# Refining a minibinder against a nucleoplasmin-like domain

The starting design is an 87-residue helical minibinder that lays its first two helices across the strands of a nucleoplasmin-like domain from Pentapetalae, while its N-terminal loop runs alongside the target's acidic tail. The structures here are computed, and every effect on binding is a prediction drawn from them, not a measurement.

Target sequence: MEFWGVEVKAGETFKVELEPGRYLHLSQATLGESKKKGNESVPIFLKFNDQKLVLGTLSPVNFPQISFDLVFEKEFELSHNWKNGSLYFCGYTSFMDDDEYP

Starting binder: SRRRLSARDRRIRRALRDFLAELEALERGDERAIRILYAKYPNPREFVEEKVREIDRYRDLPLPRPVRELYRETRREARRFLERLRR

The predicted pose of the binder on its target:
Amino acid sequence: MEFWGVEVKAGETFKVELEPGRYLHLSQATLGESKKKGNESVPIFLKFNDQKLVLGTLSPVNFPQISFDLVFEKEFELSHNWKNGSLYFCGYTSFMDDDEYP
Amino acid sequence: SRRRLSARDRRIRRALRDFLAELEALERGDERAIRILYAKYPNPREFVEEKVREIDRYRDLPLPRPVRELYRETRREARRFLERLRR
Repeated sequence: MEFWGVEVKAGETFKVELEPGRYLHLSQATLGESKKKGNESVPIFLKFNDQKLVLGTLSPVNFPQISFDLVFEKEFELSHNWKNGSLYFCGYTSFMDDDEYP
Repeated sequence: SRRRLSARDRRIRRALRDFLAELEALERGDERAIRILYAKYPNPREFVEEKVREIDRYRDLPLPRPVRELYRETRREARRFLERLRR
């Protein structure tokens, strides 16, 4: 099990690749430092299985961070349209689990 | 094996793993982890104390042994981290 975190810059599409037999838990997205004062809405985009979805919407003043509980077992892409800074995403990666116990 | 973790127990396991991974990254001085995690909090003590409050919601729940053990490990690592910051 290892911490996983990435910076996604303005205009960047970040492709997340996974090793076979591992999964990624995405737990948080946060706005970075803003270049300009404002409270604009910042949608977060996920591309998965050739579909582009909105994971959530951030804003610098009222909602600068959002929590997730998402598990990915194969590749996906993260992007956003915020021009005033980066978004940061984090979670962890681990080997596939066995959910049985004695 | 005759028992299976519930959806609730798997969710708790994920939350505990998140925090444990964060603690491990901070303890080893991972620069990316520090930048990401501290962007949200003014200092590492406040970050860890908030996360401890979050997982302490699980303290008194009926948990399967593997999840209970993970809670105890995570709580122990958090305490160890906080004690180092006070020195």

Binder helices 1 and 2 gather around target Phe3, with helix 1 also covering Met1 and Tyr92 and helix 2 reaching Gly5 and Tyr88. Arginines on helix 1 pair with target Asp69, Asp97 and Asp99, and the binder's N-terminal loop makes backbone hydrogen bonds to target Asp99 and Tyr101.

## p.Arg17Met and p.Glu49Arg

Together, p.Arg17Met and p.Glu49Arg are predicted to make a tighter binder than the starting design. On helix 1, Met17 keeps the arginine's packing against target Met1 and Tyr92, which suits a flexible nonpolar chain, but gives up its hydrogen bond to Tyr23 and salt bridge to Asp97. Binder Arg13 gains a hydrogen bond to the target's Asp98 backbone.

Position 49, on helix 3, makes no lasting target contact either way, although the charge reversal could favor an acidic partner from a distance. Neither mutation can be credited alone, and both enter the working design.

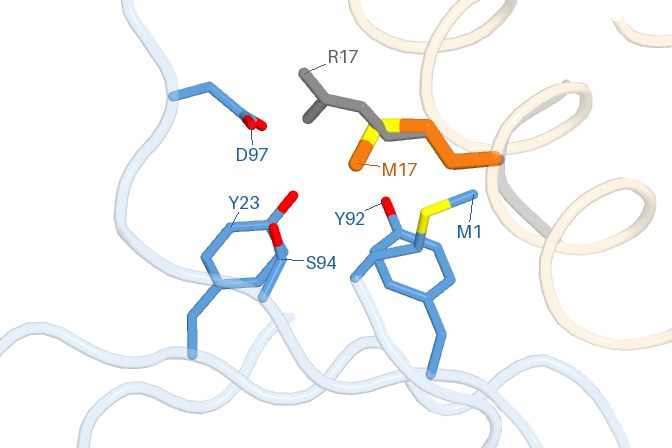
p.Arg17Met near target Met1, Tyr23, Tyr92 and Asp97, with the old side chain gray, the new one orange and target residues blue. Only one of the repeated predictions is pictured each time, with dashes for its possible hydrogen bonds; a bond that most other predictions lack is treated as absent in the text.

## p.Met17Asn and p.Ile36Trp

The model suggests that p.Met17Asn with p.Ile36Trp leaves affinity far lower than before. No reliable pose emerges. Asparagine may be too short and polar to replace methionine against target Met1 and Tyr92. Tryptophan may be too large for the spot where Ile36, on helix 2, fits against target Phe3, Gly5, Val6 and Tyr88. Either could be responsible, and both are dropped.

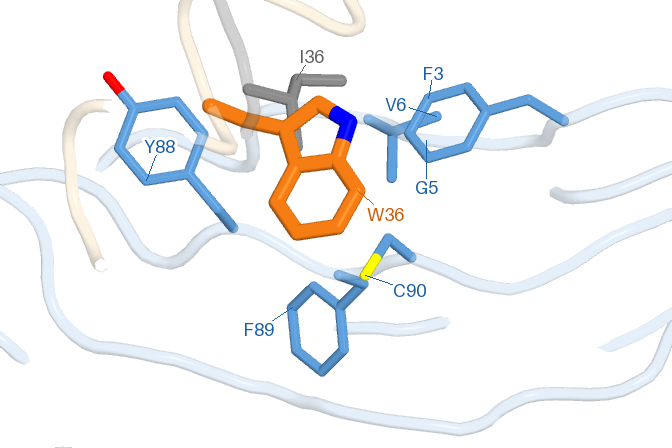
p.Ile36Trp, laid onto the earlier design's pose, near target Phe3, Gly5, Val6 and Tyr88.

## p.Arg14Asn and p.Leu20Phe

With p.Arg14Asn and p.Leu20Phe, both on helix 1, predicted affinity falls sharply. Arg14 lies against target His25 and pairs with Asp69, whereas the short, neutral asparagine only hydrogen-bonds to Tyr92. Phe20 meets target Met1 as leucine does, but binder Ala21 loses touch with Met1, and Arg13 stops packing on Asp97. The missing salt bridge is a plausible cause, though the added bulk may contribute. Neither is kept.

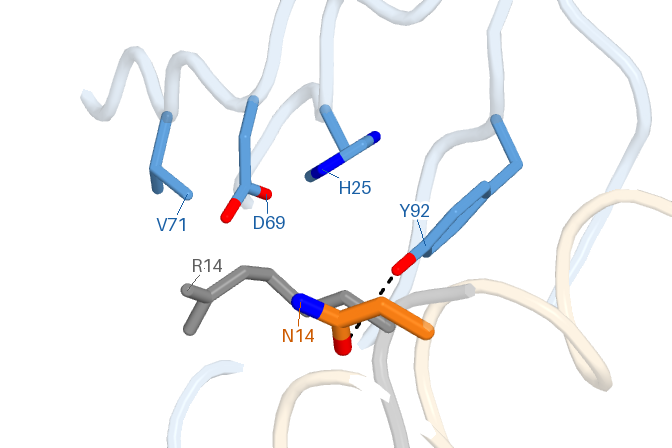
p.Arg14Asn with target His25, Asp69, Val71 and Tyr92.

## p.Arg4Gln

Next comes p.Arg4Gln, which is expected to give a much looser binder than the working design. In the working design this N-terminal loop residue only grazes target Asp99, Glu100 and Tyr101, and glutamine does the same, so its own contacts explain little. Binder Arg13, however, loses its packing and salt bridge with target Asp97. Removing a positive charge may unsettle the acidic tail as a whole. Arg4 stays.

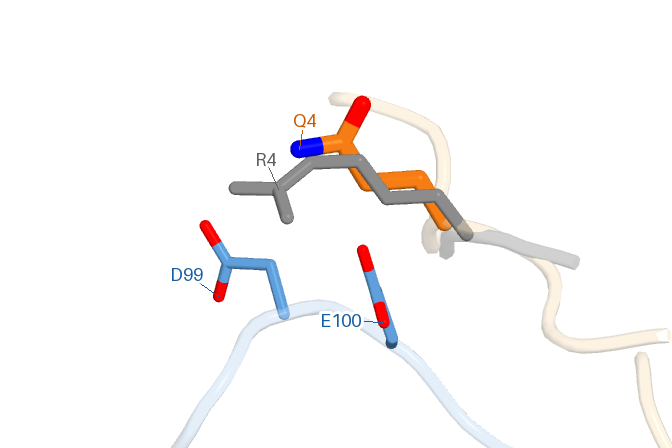
p.Arg4Gln beside target Asp99 and Glu100.

## p.Arg13Lys

The p.Arg13Lys mutation is predicted to loosen binding relative to the working design. From helix 1, Arg13 forms salt bridges to target Asp97 and Asp99. Lysine keeps the hydrogen bond to the Asp98 backbone and packs there, but bridges to neither aspartate, and a new hydrogen bond from binder Arg35 to target Tyr88 does not compensate. Charge alone seems insufficient; arginine's broad guanidinium group probably spans these acids better, and it is retained.

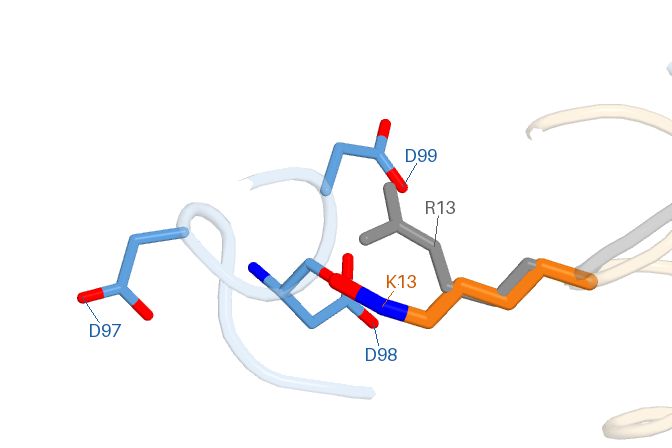
p.Arg13Lys among target Asp97, Asp98 and Asp99.

## p.Met17Leu

Modeling suggests that p.Met17Leu leaves affinity lower than before. Leucine still packs against target Tyr92 but no longer against Met1, and binder Arg2 loses contact with target Tyr101. The shorter, branched side chain apparently cannot cover both neighbors, so reach may matter more here than hydrophobicity alone. Met17 remains.

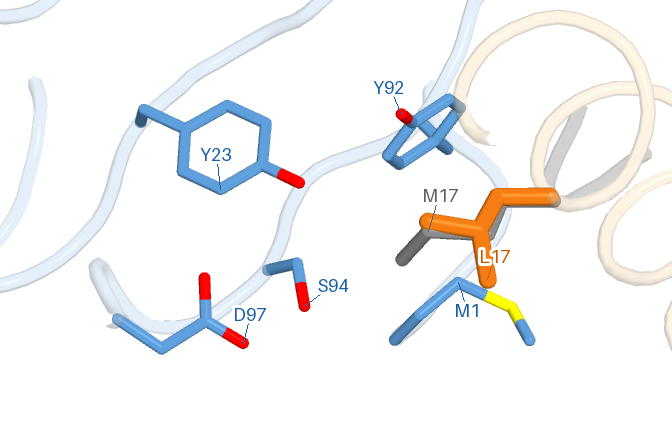
p.Met17Leu with target Met1, Tyr23, Tyr92, Ser94 and Asp97.

## p.Lys40His

As a result of p.Lys40His, predicted affinity increases. In the working design, Lys40, in the loop after helix 2, packs against and hydrogen-bonds to target Gln28. Histidine instead hydrogen-bonds to Thr30 and rests on target Pro64 and Gln65, where a compact polar ring may settle better than a flexible chain. Elsewhere, binder Arg14 gains contact with target Val71 and Arg32 with Val6 and Tyr88, while Ile36 leaves Val6. His40 joins the working design.

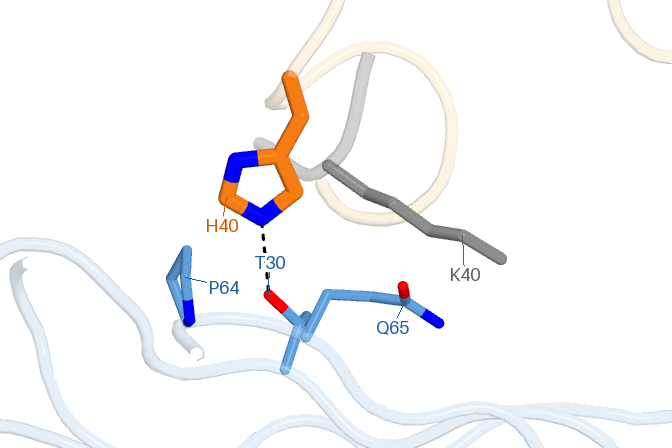
p.Lys40His near target Thr30, Pro64 and Gln65, with the old binder laid onto the new pose.

## p.Arg35Val

The design carrying p.Arg35Val is about level with the working design in predicted affinity. Valine preserves this helix 2 position's packing against target Tyr88 but cannot make arginine's hydrogen bond, which suggests that the bond adds little. With nothing gained, Arg35 stays.

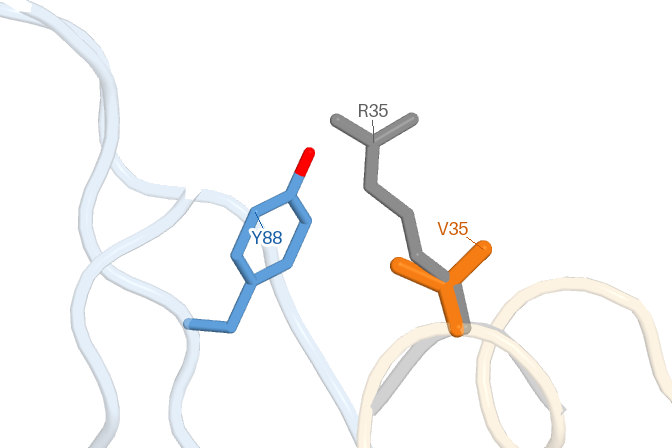
p.Arg35Val against target Tyr88.

## p.Pro66Ile

Introducing p.Pro66Ile is expected to give a looser binder than the working design. Both residues pack against target Tyr101 from helix 4, so the local contact does not explain the result. Farther off, binder Arg13 loses its packing on target Asp97 and its bond to the Asp98 backbone, and Arg14 leaves Val71. Proline's rigidity may help position the tail, and it is retained.

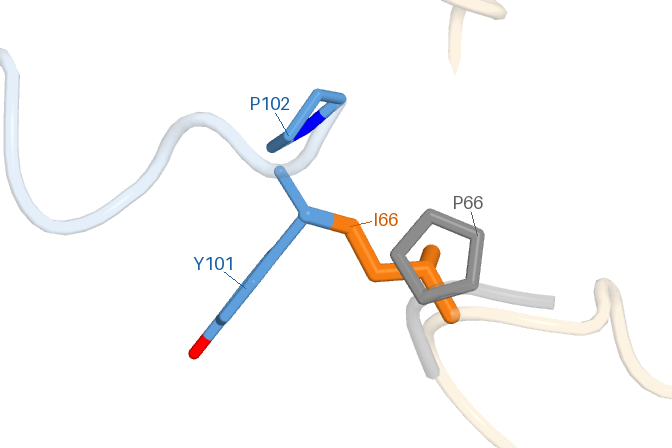
p.Pro66Ile beside target Tyr101 and Pro102.

## p.Arg13Asn and p.Glu22Ser

The model puts affinity far lower after p.Arg13Asn and p.Glu22Ser. Asn13 holds none of arginine's contacts with target Asp97, Asp98 and Asp99. Farther along helix 1, Ser22 only brushes target Phe3, where the longer glutamate packs. Binder Arg32 also loses its packing on target Tyr88, and Arg35 its hydrogen bond. The lysine result makes position 13 a likely contributor, but serine may share the cost. Both are discarded.

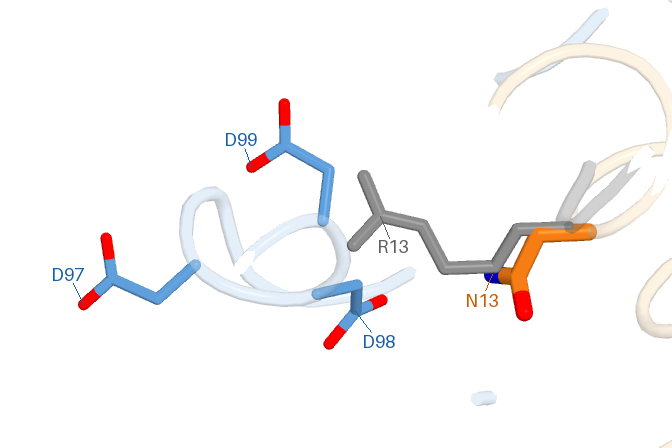
p.Arg13Asn facing target Asp97, Asp98 and Asp99.

## p.Ile36His and p.Leu37Val

Following p.Ile36His and p.Leu37Val, computed affinity drops steeply, and the binder cannot be placed with confidence. In the working design these helix 2 neighbors form a nonpolar patch, Ile36 against target Gly5, Tyr88 and Cys90, and Leu37 against Phe3. Histidine may bury polar atoms there, while valine may fall short of the ring. The effects cannot be separated, and neither mutation is kept.

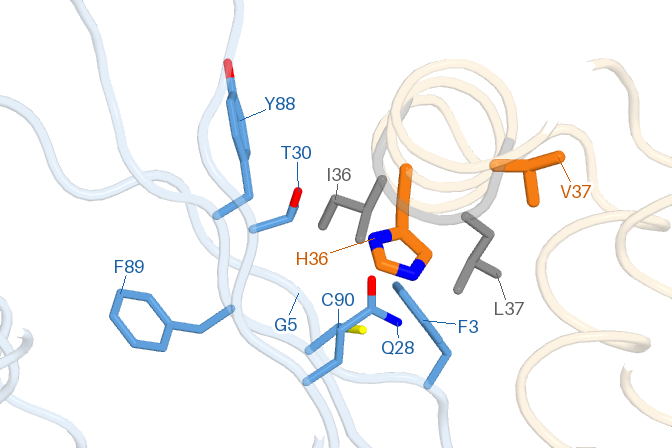
p.Ile36His and p.Leu37Val, laid onto the earlier design's pose, near target Phe3, Gly5, Tyr88 and Cys90.

## p.Leu5Phe

With p.Leu5Phe, modeled binding is about as tight as in the working design. Phenylalanine keeps this loop residue's backbone hydrogen bond to target Asp99 and extends its packing from Asp99 and Tyr101 to Asp98 and Glu100. Meanwhile, binder Arg10 trades packing on Asp99 for a salt bridge, Arg13 loses its own bridge to Asp99, and Arg2 leaves Tyr101. Gains and losses seem to cancel, so Leu5 stays.

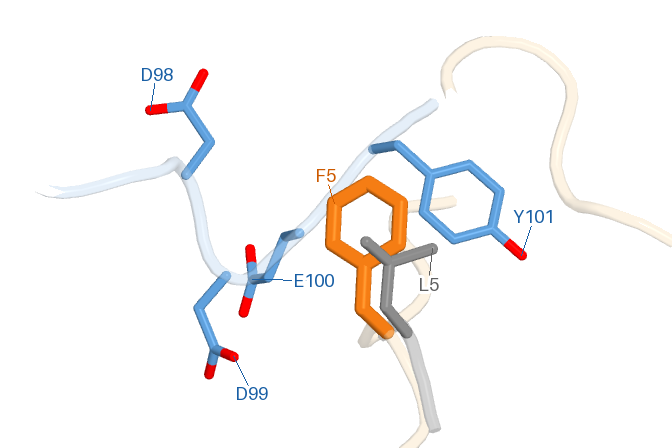
p.Leu5Phe along target Asp98, Asp99, Glu100 and Tyr101.

## p.Leu5Ala and p.Ala33Met

Combining p.Leu5Ala and p.Ala33Met is predicted to make the binder much looser than the working design. Ala5 has no stable hold on the target, even through its backbone. Binder Arg2 loses its packing on the tail, and Arg3 its backbone bond to target Tyr101. On helix 2, Met33 still meets target Phe3, and binder Asp18 gains a hydrogen bond to target His25. The pattern suggests that a large side chain at position 5 anchors the loop, though methionine is not tested alone. Both are dropped.

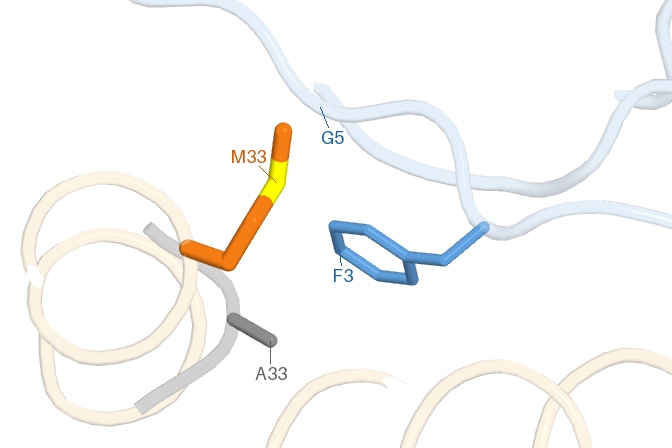
p.Ala33Met next to target Phe3 and Gly5.

## p.Ala21Tyr and p.Arg35Ala

The model suggests that p.Ala21Tyr with p.Arg35Ala leaves affinity far below the working design's. It finds no dependable pose. Ala21 sits against target Phe3 on helix 1, where a tyrosine ring may not fit. Since valine is tolerated at position 35, crowding at 21 is the likelier explanation, although alanine could also give up useful packing on target Tyr88. Neither is carried forward.

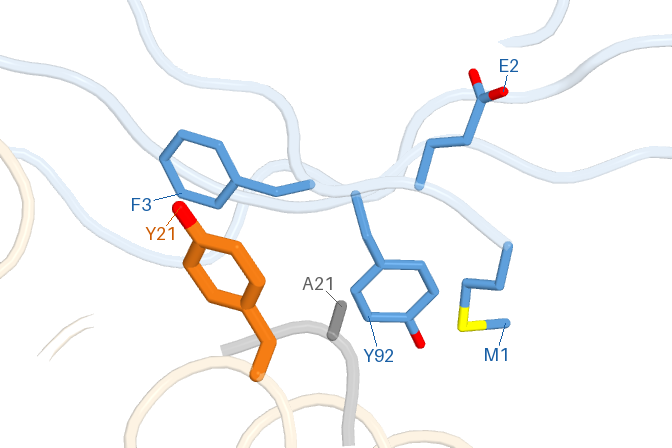
p.Ala21Tyr with target Met1, Glu2, Phe3 and Tyr92.

## p.Glu22Asp and p.Ala25Met

As a result of p.Glu22Asp and p.Ala25Met, predicted affinity decreases greatly, with no convincing bound arrangement. Both original residues pack against target Phe3 from helix 1. Aspartate shortens the reach at 22 and is less favorable in a helix, while methionine may overfill the space at 25. Either could disrupt the fit, and both are set aside.

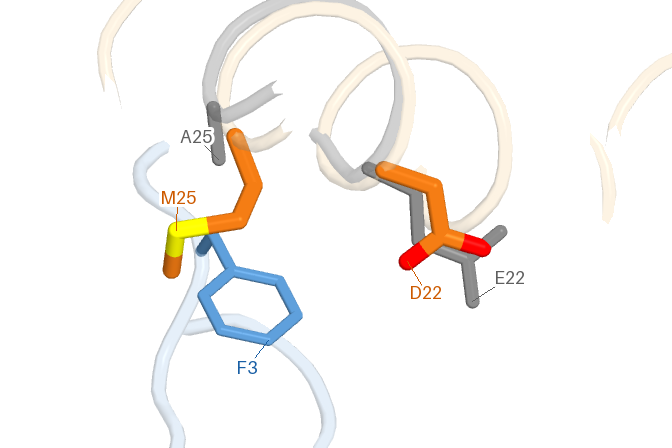
p.Ala25Met and p.Glu22Asp, laid onto the earlier design's pose, around target Phe3.

## p.Arg14His and p.Pro64Arg

The design with p.Arg14His and p.Pro64Arg is predicted to bind more loosely than the working design. His14 keeps the packing on target His25 and Val71, adds Tyr23 and hydrogen-bonds to Tyr92, but loses the Asp69 salt bridge. In the loop before helix 4, binder Arg64 keeps proline's contact with target Tyr101 and adds a hydrogen bond.

Elsewhere, binder Asp18 bonds to target His25, Arg10 takes over the Asp99 salt bridge from Arg13, and Arg13 stops packing on Asp97. As with Asn14, losing Asp69 may be costly, but again a second mutation clouds the reading. Neither is adopted.

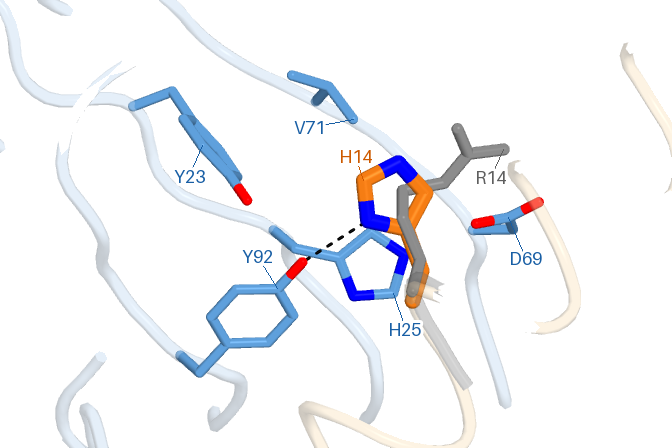
p.Arg14His among target Tyr23, His25, Asp69, Val71 and Tyr92.

## p.Met17Lys

The p.Met17Lys mutation is expected to make the binder neither tighter nor looser than the working design. Lysine's long chain packs against target Met1 and Tyr92, while its amine hydrogen-bonds to Tyr23 and Ser94 and pairs with Asp97. Binder Arg32 loses its packing on target Tyr88. The added polar contacts may only repay the cost of removing water from a charged group. Position 17 therefore seems to need length while tolerating charge, and Met17 stays.

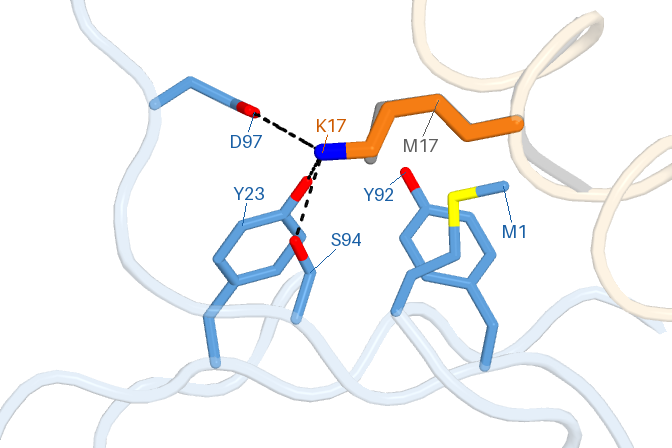
p.Met17Lys with target Met1, Tyr23, Tyr92, Ser94 and Asp97.

## The resulting design

The best design carries p.Arg17Met, p.Lys40His and p.Glu49Arg. It is predicted to bind far better than the starting design, with a confidently modeled interface.

Final binder: SRRRLSARDRRIRRALMDFLAELEALERGDERAIRILYAHYPNPREFVREKVREIDRYRDLPLPRPVRELYRETRREARRFLERLRR

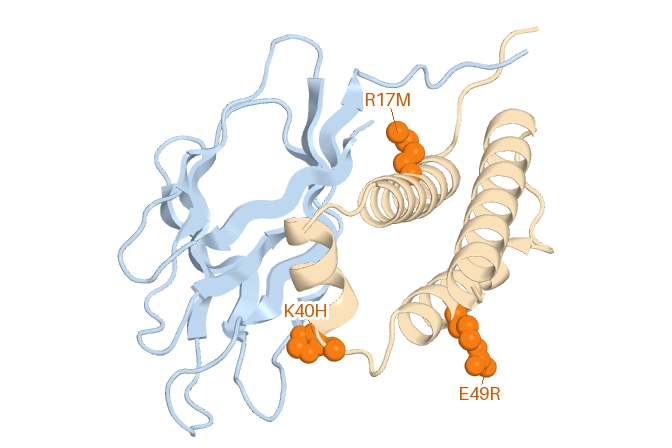
The whole final complex, with the target pale blue, the binder pale orange and side chains that differ from the start as orange spheres.

## What this target wants from a binder

The predictions favor a close fit around target Phe3 and the neighboring strands: small residues at binder positions 21 and 25, glutamate's reach at 22, and aliphatic Ile36 and Leu37. That evidence comes from paired mutations, so it supports the patch more firmly than any single residue. Position 17 does best with a long, unbranched chain covering target Met1 and Tyr92, and position 40 favors histidine over lysine beside target Thr30, Pro64 and Gln65.

Along the acidic tail, the models favor arginine at binder positions 4 and 13, a large hydrophobic residue at 5, and proline at 66. Arg14 also seems worth keeping opposite target Asp69, whereas position 35 accepts valine. The changes to avoid, on these predictions, are crowding the Phe3 patch, shortening the side chains that span the interface, and removing positive charge near the tail. Extra contacts alone do not reliably improve predicted binding.